A helical minibinder against a YbaB/EbfC family protein

The starting design was a chain of two helices joined by a short loop, laid against a YbaB/EbfC DNA-binding family protein from Nocardioides. The structures described here are models, and every gain, loss or lack of change is a calculated estimate, with nothing measured.

Target sequence: MSYTPPTQVTADNLDQVAEDYRRRAENADLAADRVLAIRAVGRSAQGLVEVTVDGSAVVVDIEFSAGAPSSHAALGFALKQAHDRAVAEWNRQVKAIAEETLPDDPQLRDHMASQSDADLLAHIDPANLDDDDESRP

Starting binder sequence: SDEEEKIFREKYLESYEIIYSILKKKFPDFSDEELDEAVKEALSSFFKALSQIIYIDRILSDRRIFRRSS

Predicted complex (target, then binder):
């Protein structure tokens, strides 16, 4: 069920409309704080590599098991797999946060939980980021 | 937008430096080029992940001082 805020503010409902907006803003603050506190962990398929990302998408930790990869290509693949899984876990935690903190704001909740990456990628052109020009930072 | 691309670059470079440093210590026998290739492979999906994070942060910020758009 979607929530559509009132389109008309009247003298009779002014205090209620203002309180509803205040409550939704407070809930959005809570959701934002919880998203920033996320620590999400992903493992490669064999458990060789474990990657942790924080709420800002920054890798903050990598753990390796005793079975070291035999080549840099195998290492890169295992790291990618672990990182992708950490991001998938991040997405699951965002969905849970939206459902827990935004019950009275279904438009925002649904945007957090189900907005596709395709809409975001339309606004960001990776070709303009110059990471092809550097061997490292 | 230009600001979003700047944030992406900064976060990507931060993750790159962390991963590269850990890998250099753990696998000193790989060349710098091999380590660079492994880190770039590890982060090949990073722009998708960061795009989602930037979007979530923006819509939550807009709700805090929300003006209606529709």
């Amino acid at each position: 069920m979607s929530y559509t805020p009132p389109t008309q503010v009247t003298a009779d409902n002014l205090d209620q409309v203002a309180e509803d907006y205040r409550r939704r803003a407070e809930n959005a603050d809570l959701a934002a704080d919880r998203v920033l506190a996320i620590r999400a962990v992903g493992r490669s398929a064999q458990g060789l590599v474990e990657v942790t990302v924080d709420g800002s998408a920054v890798v903050v930790d990598i753990e390796f098991s005793a079975g070291a990869p035999s080549s840099h290509a195998a290492l890169g693949f295992a790291l990618k797999q672990a990182h992708d899984r950490a991001v998938a876990e991040w997405n699951r935690q965002v969905k849970a946060i939206a459902e827990e903190t935004l019950p009275d704001d279904p438009q925002l909740r649904d945007h957090m939980a189900s907005q596709s990456d395709a809409d975001l990628l339309a606004h960001i052109d990776p070709a303009n980021l110059d990471d092809d020009d550097e061997s490292r930072p | 937008s230009d600001e979003e691309e700047k944030i992406f670059r900064e976060k990507y470079l931060e993750s790159y430096e962390i991963i590269y440093s850990i890998l250099k210590k753990k696998f000193p026998d790989f060349s710098d080029e091999e380590l660079d290739e492994a880190v770039k492979e590890a982060l090949s999906s990073f722009f998708k992940a960061l795009s989602q994070i930037i979007y979530i942060d923006r819509i939550l910020s807009d709700r805090r001082i929300f003006r209606r758009s529709s």

The binder's first helix and loop covered the target's Val59, Ile62, Phe64 and Leu75. Its second helix ran from the target's His72 past Lys80, His83 and Trp90 to Met112, with arginines near its end meeting acidic target residues. Each step made a few substitutions in the working design, the best binder up to that point, and was compared with it.

The first step combined Glu34Thr and Gln52His in the second helix, and the result was predicted to bind more weakly. Thr34 still touched the target's His72. Gln52 had only grazed the target's Trp90, Asn91 and Gln115, and histidine settled against Gln115. Farther along, binder Ile56 lost target Val94 and binder Ile59 lost target Met112, so poorer hydrophobic packing may have been the cost.

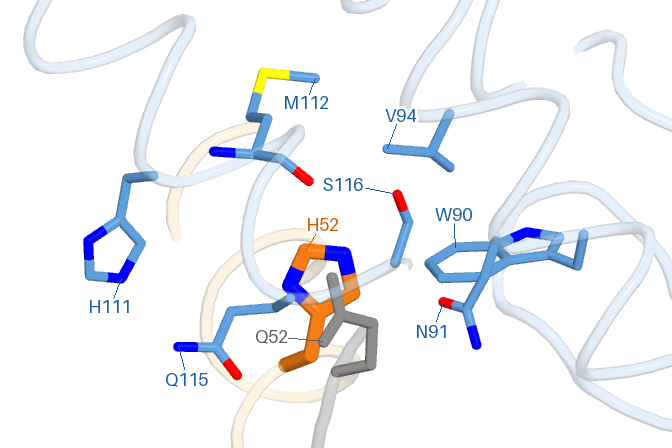
Gln52His near target Trp90, Asn91 and Gln115, with the old side chain gray, the new one orange and target residues blue. In every panel, a dashed line is a polar contact in that particular model; the text goes by what most predictions agree on, which may be fewer bonds.

Next came Lys48Arg, Tyr55Arg and Arg63Leu, which left predicted binding essentially unchanged. Position 48 stayed at the fringe. Arg55 exchanged packing on the target's Leu120 for hydrogen bonds to its His111 and Ser114, while Leu63 kept target Ala28 but gave up a salt bridge to Asp105. Polar gains and losses may have offset each other, and the starting design stayed in place.

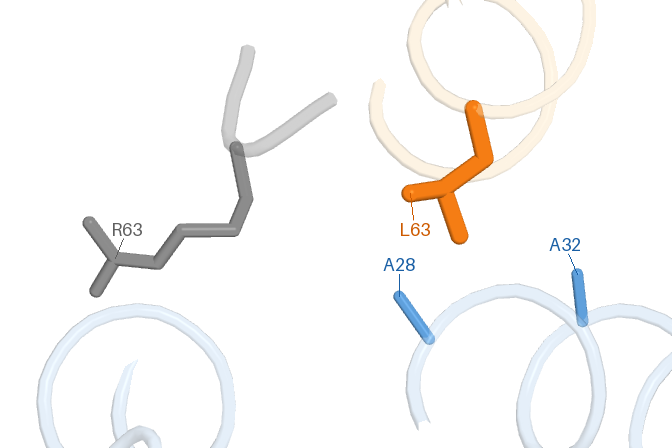
Arg63Leu beside target Ala28 and Ala32, with the old binder overlaid on the new pose.

Tyr55Pro with Arg68Lys was predicted to be tolerated. Proline touched the target's His111 instead of Leu120, and position 68 had no stable partner before or after. Proline usually strains a helix, and the binder did lose some packing elsewhere, so the contacts do not explain the tolerance. Neither substitution was kept.

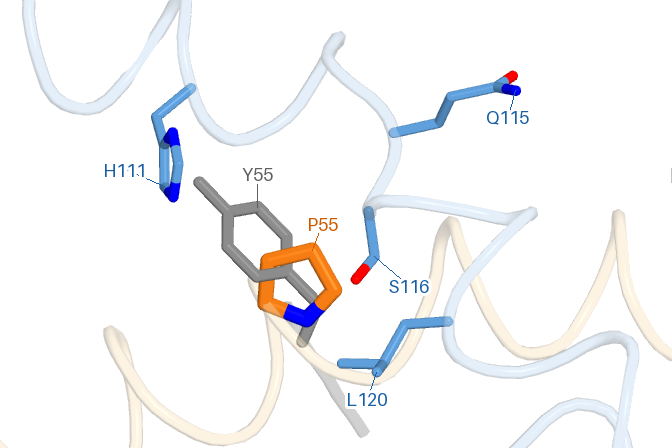
Tyr55Pro near target His111 and Leu120.

With Ser1Thr and Ser51Ile, predicted affinity was lower. The binder's first residue stayed clear of the target. In the second helix, Ser51 had rested on the target's Leu121, whereas the bulkier isoleucine met Ile124. Binder Phe8 and Leu43 lost target Leu129 and His83, respectively, suggesting that the larger side chain disturbed the surrounding fit.

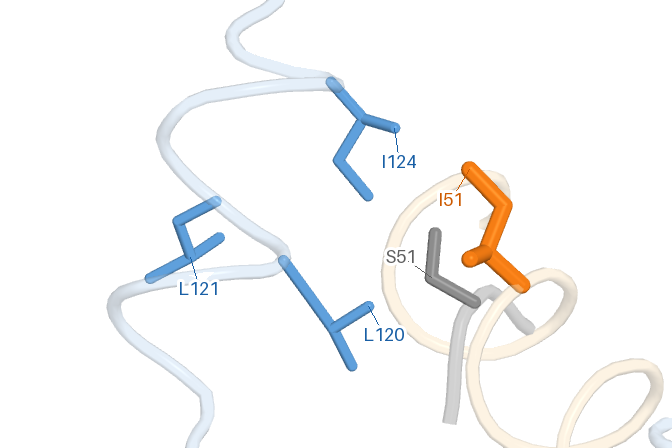
Ser51Ile among target Leu120, Leu121 and Ile124.

The following step introduced Phe27Tyr, Glu41Ile and Ala49Met, and predicted binding was improved. In the loop, Tyr27 kept the ring's packing on the target's Phe64 and Leu75, and its hydroxyl allowed a hydrogen bond to the backbone of Pro69. In the second helix, Ile41 put a nonpolar side chain against target Gly76 and Phe77, where glutamate had touched Gly76 and Lys80. Met49 reached target Asp84 as well as Val87. Fuller packing plausibly helped, but the pose also shifted, and no single substitution can take the credit. All three entered the working design.

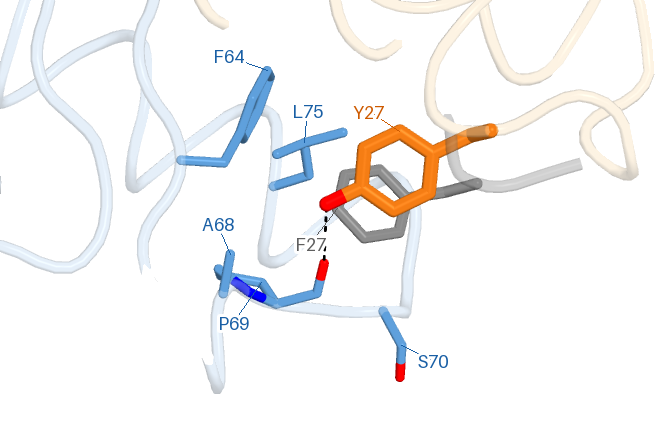
Phe27Tyr beside target Phe64, Pro69 and Leu75.

Ile41Trp and Ser44Tyr made no real difference to predicted affinity. Trp41 lay on the target's Gly76 and Lys80, leaving Phe77, and Tyr44 packed on its Lys80 and Ser135, where serine had made little contact. As the pose moved, the binder's first helix lost some contacts with the target's strands, perhaps cancelling what the rings added. The working design was retained.

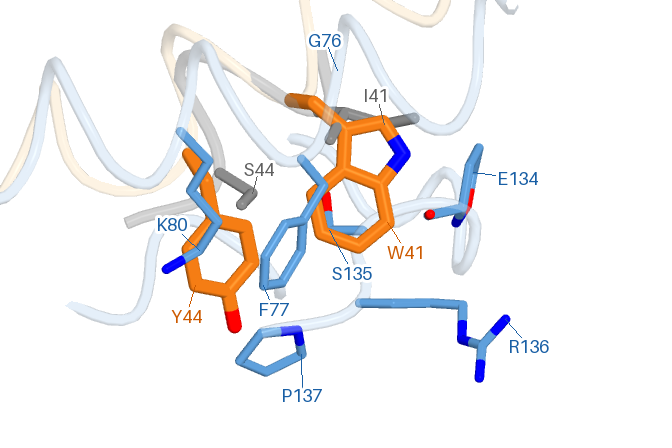
Ile41Trp and Ser44Tyr near target Gly76, Phe77, Lys80 and Ser135.

Leu43Val together with Arg67Met came out behind in the prediction. The shorter valine hardly reached the target's His83, on which leucine had packed. Near the binder's end, Arg67 had formed a salt bridge with target Asp33; uncharged methionine could not, and touched Ala25 instead. Either loss could have mattered.

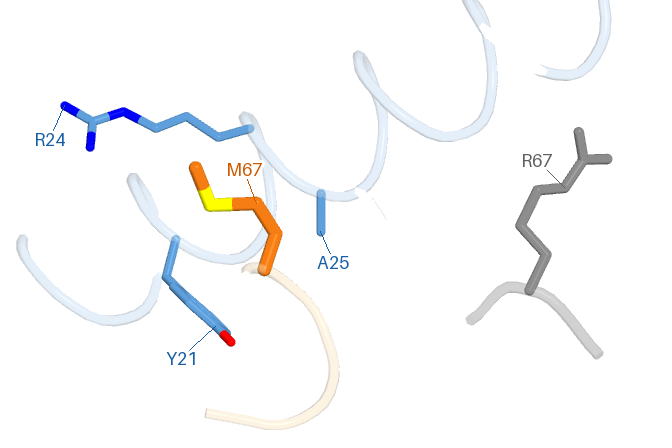
Arg67Met near target Tyr21, Arg24 and Ala25, with the old binder overlaid on the new pose.

The pair Ser15Tyr and Leu43Gln was predicted to be damaging. In the first helix, Ser15 had hydrogen-bonded to the backbone of the target's Val59, but tyrosine only brushed that residue. Polar Gln43 found no lasting partner in place of target His83. The pose shifted and other first-helix contacts with target Val58 and Val59 disappeared, as though the ring were too large to sit against the strand.

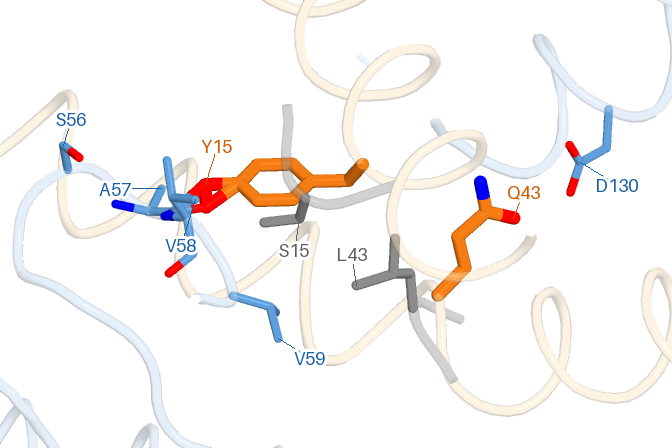
Ser15Tyr and Leu43Gln with target Ala57, Val58 and Val59, the old binder overlaid on the new pose.

After Leu43Phe and Ile56Thr, the binder was predicted to bind far more weakly. Phe43 met the target's Val59 instead of His83. Ile56 had nestled among target Trp90, Val94 and Met112, and the smaller, more polar threonine held only Met112. The pose moved, and binder Ser45 lost its hydrogen bond to target Lys80. Underfilling that hydrophobic patch was a likely cost, although every replacement of Leu43 had also come with weaker predicted binding.

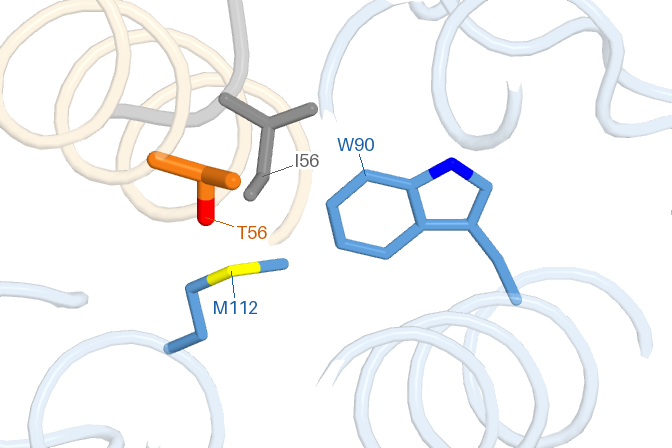
Ile56Thr beside target Trp90 and Met112, with the old binder overlaid on the new pose.

Predicted binding held steady with Glu14Leu and Lys40Arg. Leu14, in the first helix, touched the target's Val58 as glutamate had, and position 40 remained out of contact. Extra hydrophobicity apparently bought little there, and the pair was left behind.

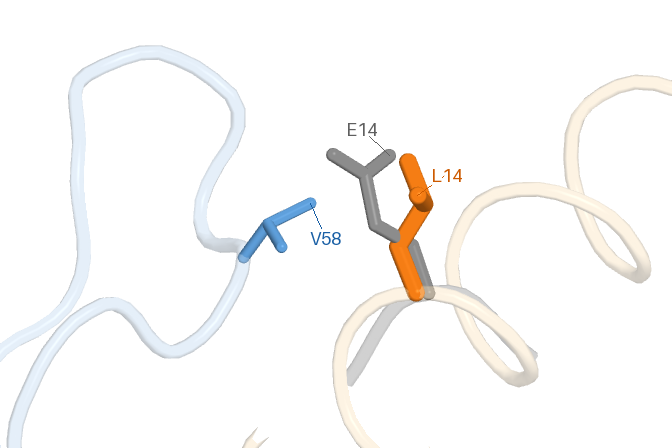
Glu14Leu against target Val58.

Glu34Arg, Glu37Lys and Ile53Arg reduced predicted binding. Arg34 gained a hydrogen bond to the target's His72, while Lys37 lost the one glutamate had made. Ile53 had packed on target Ala57 and Trp90; arginine kept Trp90, touched Val35 and hydrogen-bonded to the backbone of Gly55. The pose shifted, and placing a charge in these largely nonpolar surroundings may have cost more than the new bonds returned.

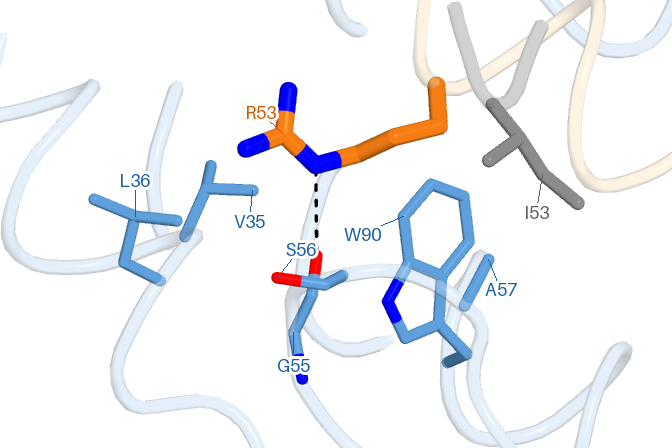
Ile53Arg among target Val35, Gly55, Ala57 and Trp90.

For Lys48Asn, Met49Phe and Arg67His, predicted affinity was about the same. Asn48 picked up the target's His123, and Phe49 added its His83 and Leu120 to methionine's contacts. His67 gave up the salt bridge to target Asp33. Broader packing may have balanced the lost charge pair, and the working design did not change.

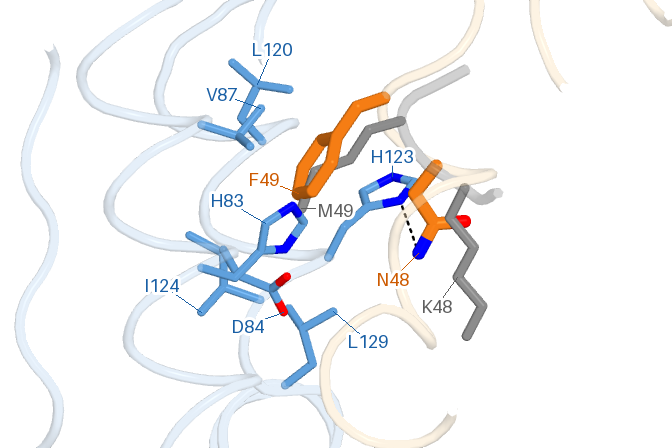
Met49Phe and Lys48Asn near target His83, Val87, Leu120 and His123.

The combination of Tyr27Leu, Ile41Leu and Ser45Met came out far behind in the prediction. Leu27 still packed on the target's Phe64 and Leu75 but could not bond to the Pro69 backbone, and Leu41 lost target Phe77. Met45 merely leaned on target Lys80, where serine had hydrogen-bonded to Lys80 and Asp84. Binder Ser15 also let go of target Val59. The loss of polar anchors seems a better explanation than the loss of Phe77, which Trp41 had given up without a predicted penalty.

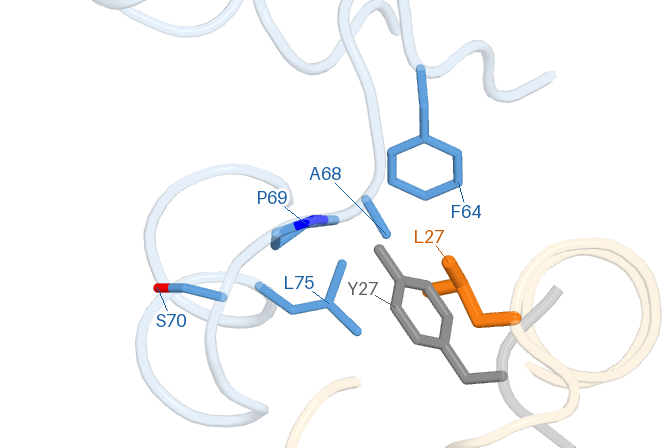
Tyr27Leu beside target Phe64, Ala68, Pro69 and Leu75.

A variant carrying Leu23Met, Lys48His and Arg63Tyr was predicted to bind more weakly. In the first helix, Met23 kept the target's Leu75 and Leu79 but lost Phe64. His48 gained packing on target Leu120 and Ile124. Tyr63 traded a salt bridge to target Asp29 for contact with Ala28 and Leu108, and in the shifted pose binder Arg67 lost its salt bridge too. Since Leu63 had been tolerated in the earlier setting, losing Arg63 may not be the whole explanation.

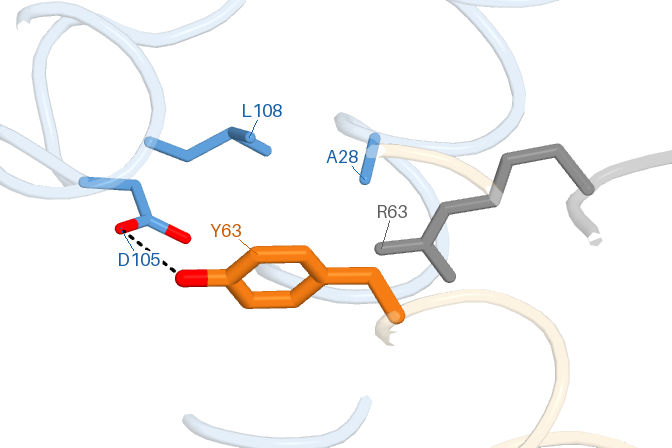
Arg63Tyr near target Ala28, Asp105 and Leu108, with the old binder overlaid on the new pose.

Phe46Tyr and Gln52Lys, both in the second helix, were predicted to be advantageous. Tyr46 kept the ring on the target's His83 and added packing on Ala57 and a hydrogen bond to its backbone. Gln52 had rested on target Gln115, whereas lysine lay along Trp90, Asn91, Val94 and Met112 and hydrogen-bonded to Asn91 and the backbones of Met112 and Ser114. A long, flexible chain tipped with a hydrogen-bond donor seems suited to this spot in a way that histidine was not. The two effects could not be separated, and both substitutions joined the working design.

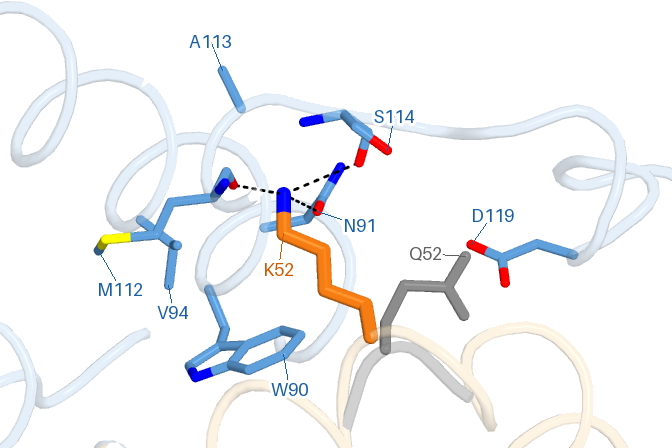
Gln52Lys among target Trp90, Asn91, Val94, Met112 and Ser114.

Ile18Leu, Glu37Asp and Ile41Met left predicted binding much as it was. Leu18, in the first helix, touched the target's Val60 as well as Val59. The shorter Asp37 lost the hydrogen bond to target His72, and Met41 kept target Gly76 and Lys80 without Phe77. Those two contacts therefore looked dispensable here, but the substitutions were not adopted.

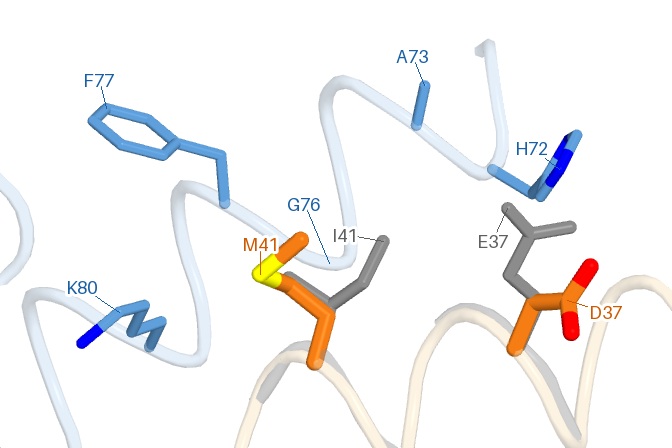
Ile41Met and Glu37Asp near target His72, Gly76, Phe77 and Lys80.

The best design overall carried Phe27Tyr, Glu41Ile, Phe46Tyr, Ala49Met and Gln52Lys. It was predicted to bind much more tightly than the starting design, and its interface was modelled with confidence.

Final binder sequence: SDEEEKIFREKYLESYEIIYSILKKKYPDFSDEELDEAVKIALSSYFKMLSKIIYIDRILSDRRIFRRSS

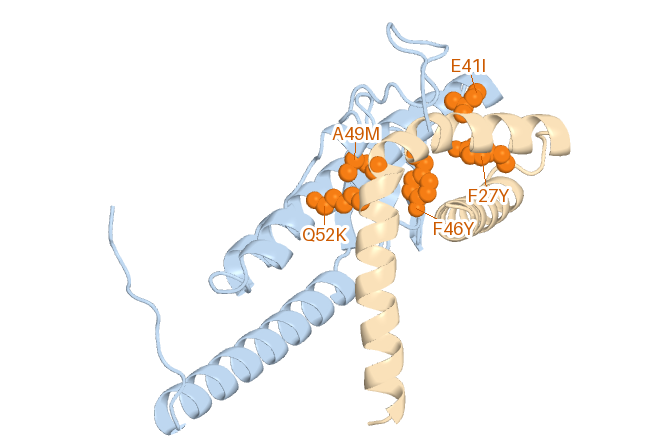
The final complex, with the target pale blue, the binder pale orange and the side chains that differ from the start as orange spheres.

Bearing in mind that substitutions were always tried in groups, the predictions favor a binder with continuous hydrophobic packing: Ile19, Leu23 and Tyr27 over the target's Ile62, Phe64 and Leu75, Leu43 on its His83, and Ile53 and Ile56 around its Trp90. Tyr27 may serve mainly through its ring, since its hydrogen bond was absent from the final model. The binder's favored polar anchors were small serines at 15 and 45, facing target Val59 and Lys80, Tyr46 reaching the target's Ala57 backbone, and Lys52 bonding to its Asn91, Met112 and Ser114. Binder Arg63 and Arg67 complemented target Asp29 and Asp33, though each was replaced once without a net predicted loss.

Binder positions 41 and 49 accommodated more than one large nonpolar side chain, and 14, 40 and 55 appeared permissive. The predictions argue against bulk at 15, 45 or 51, a charge at 53, a smaller polar residue at 56, and replacing Leu43.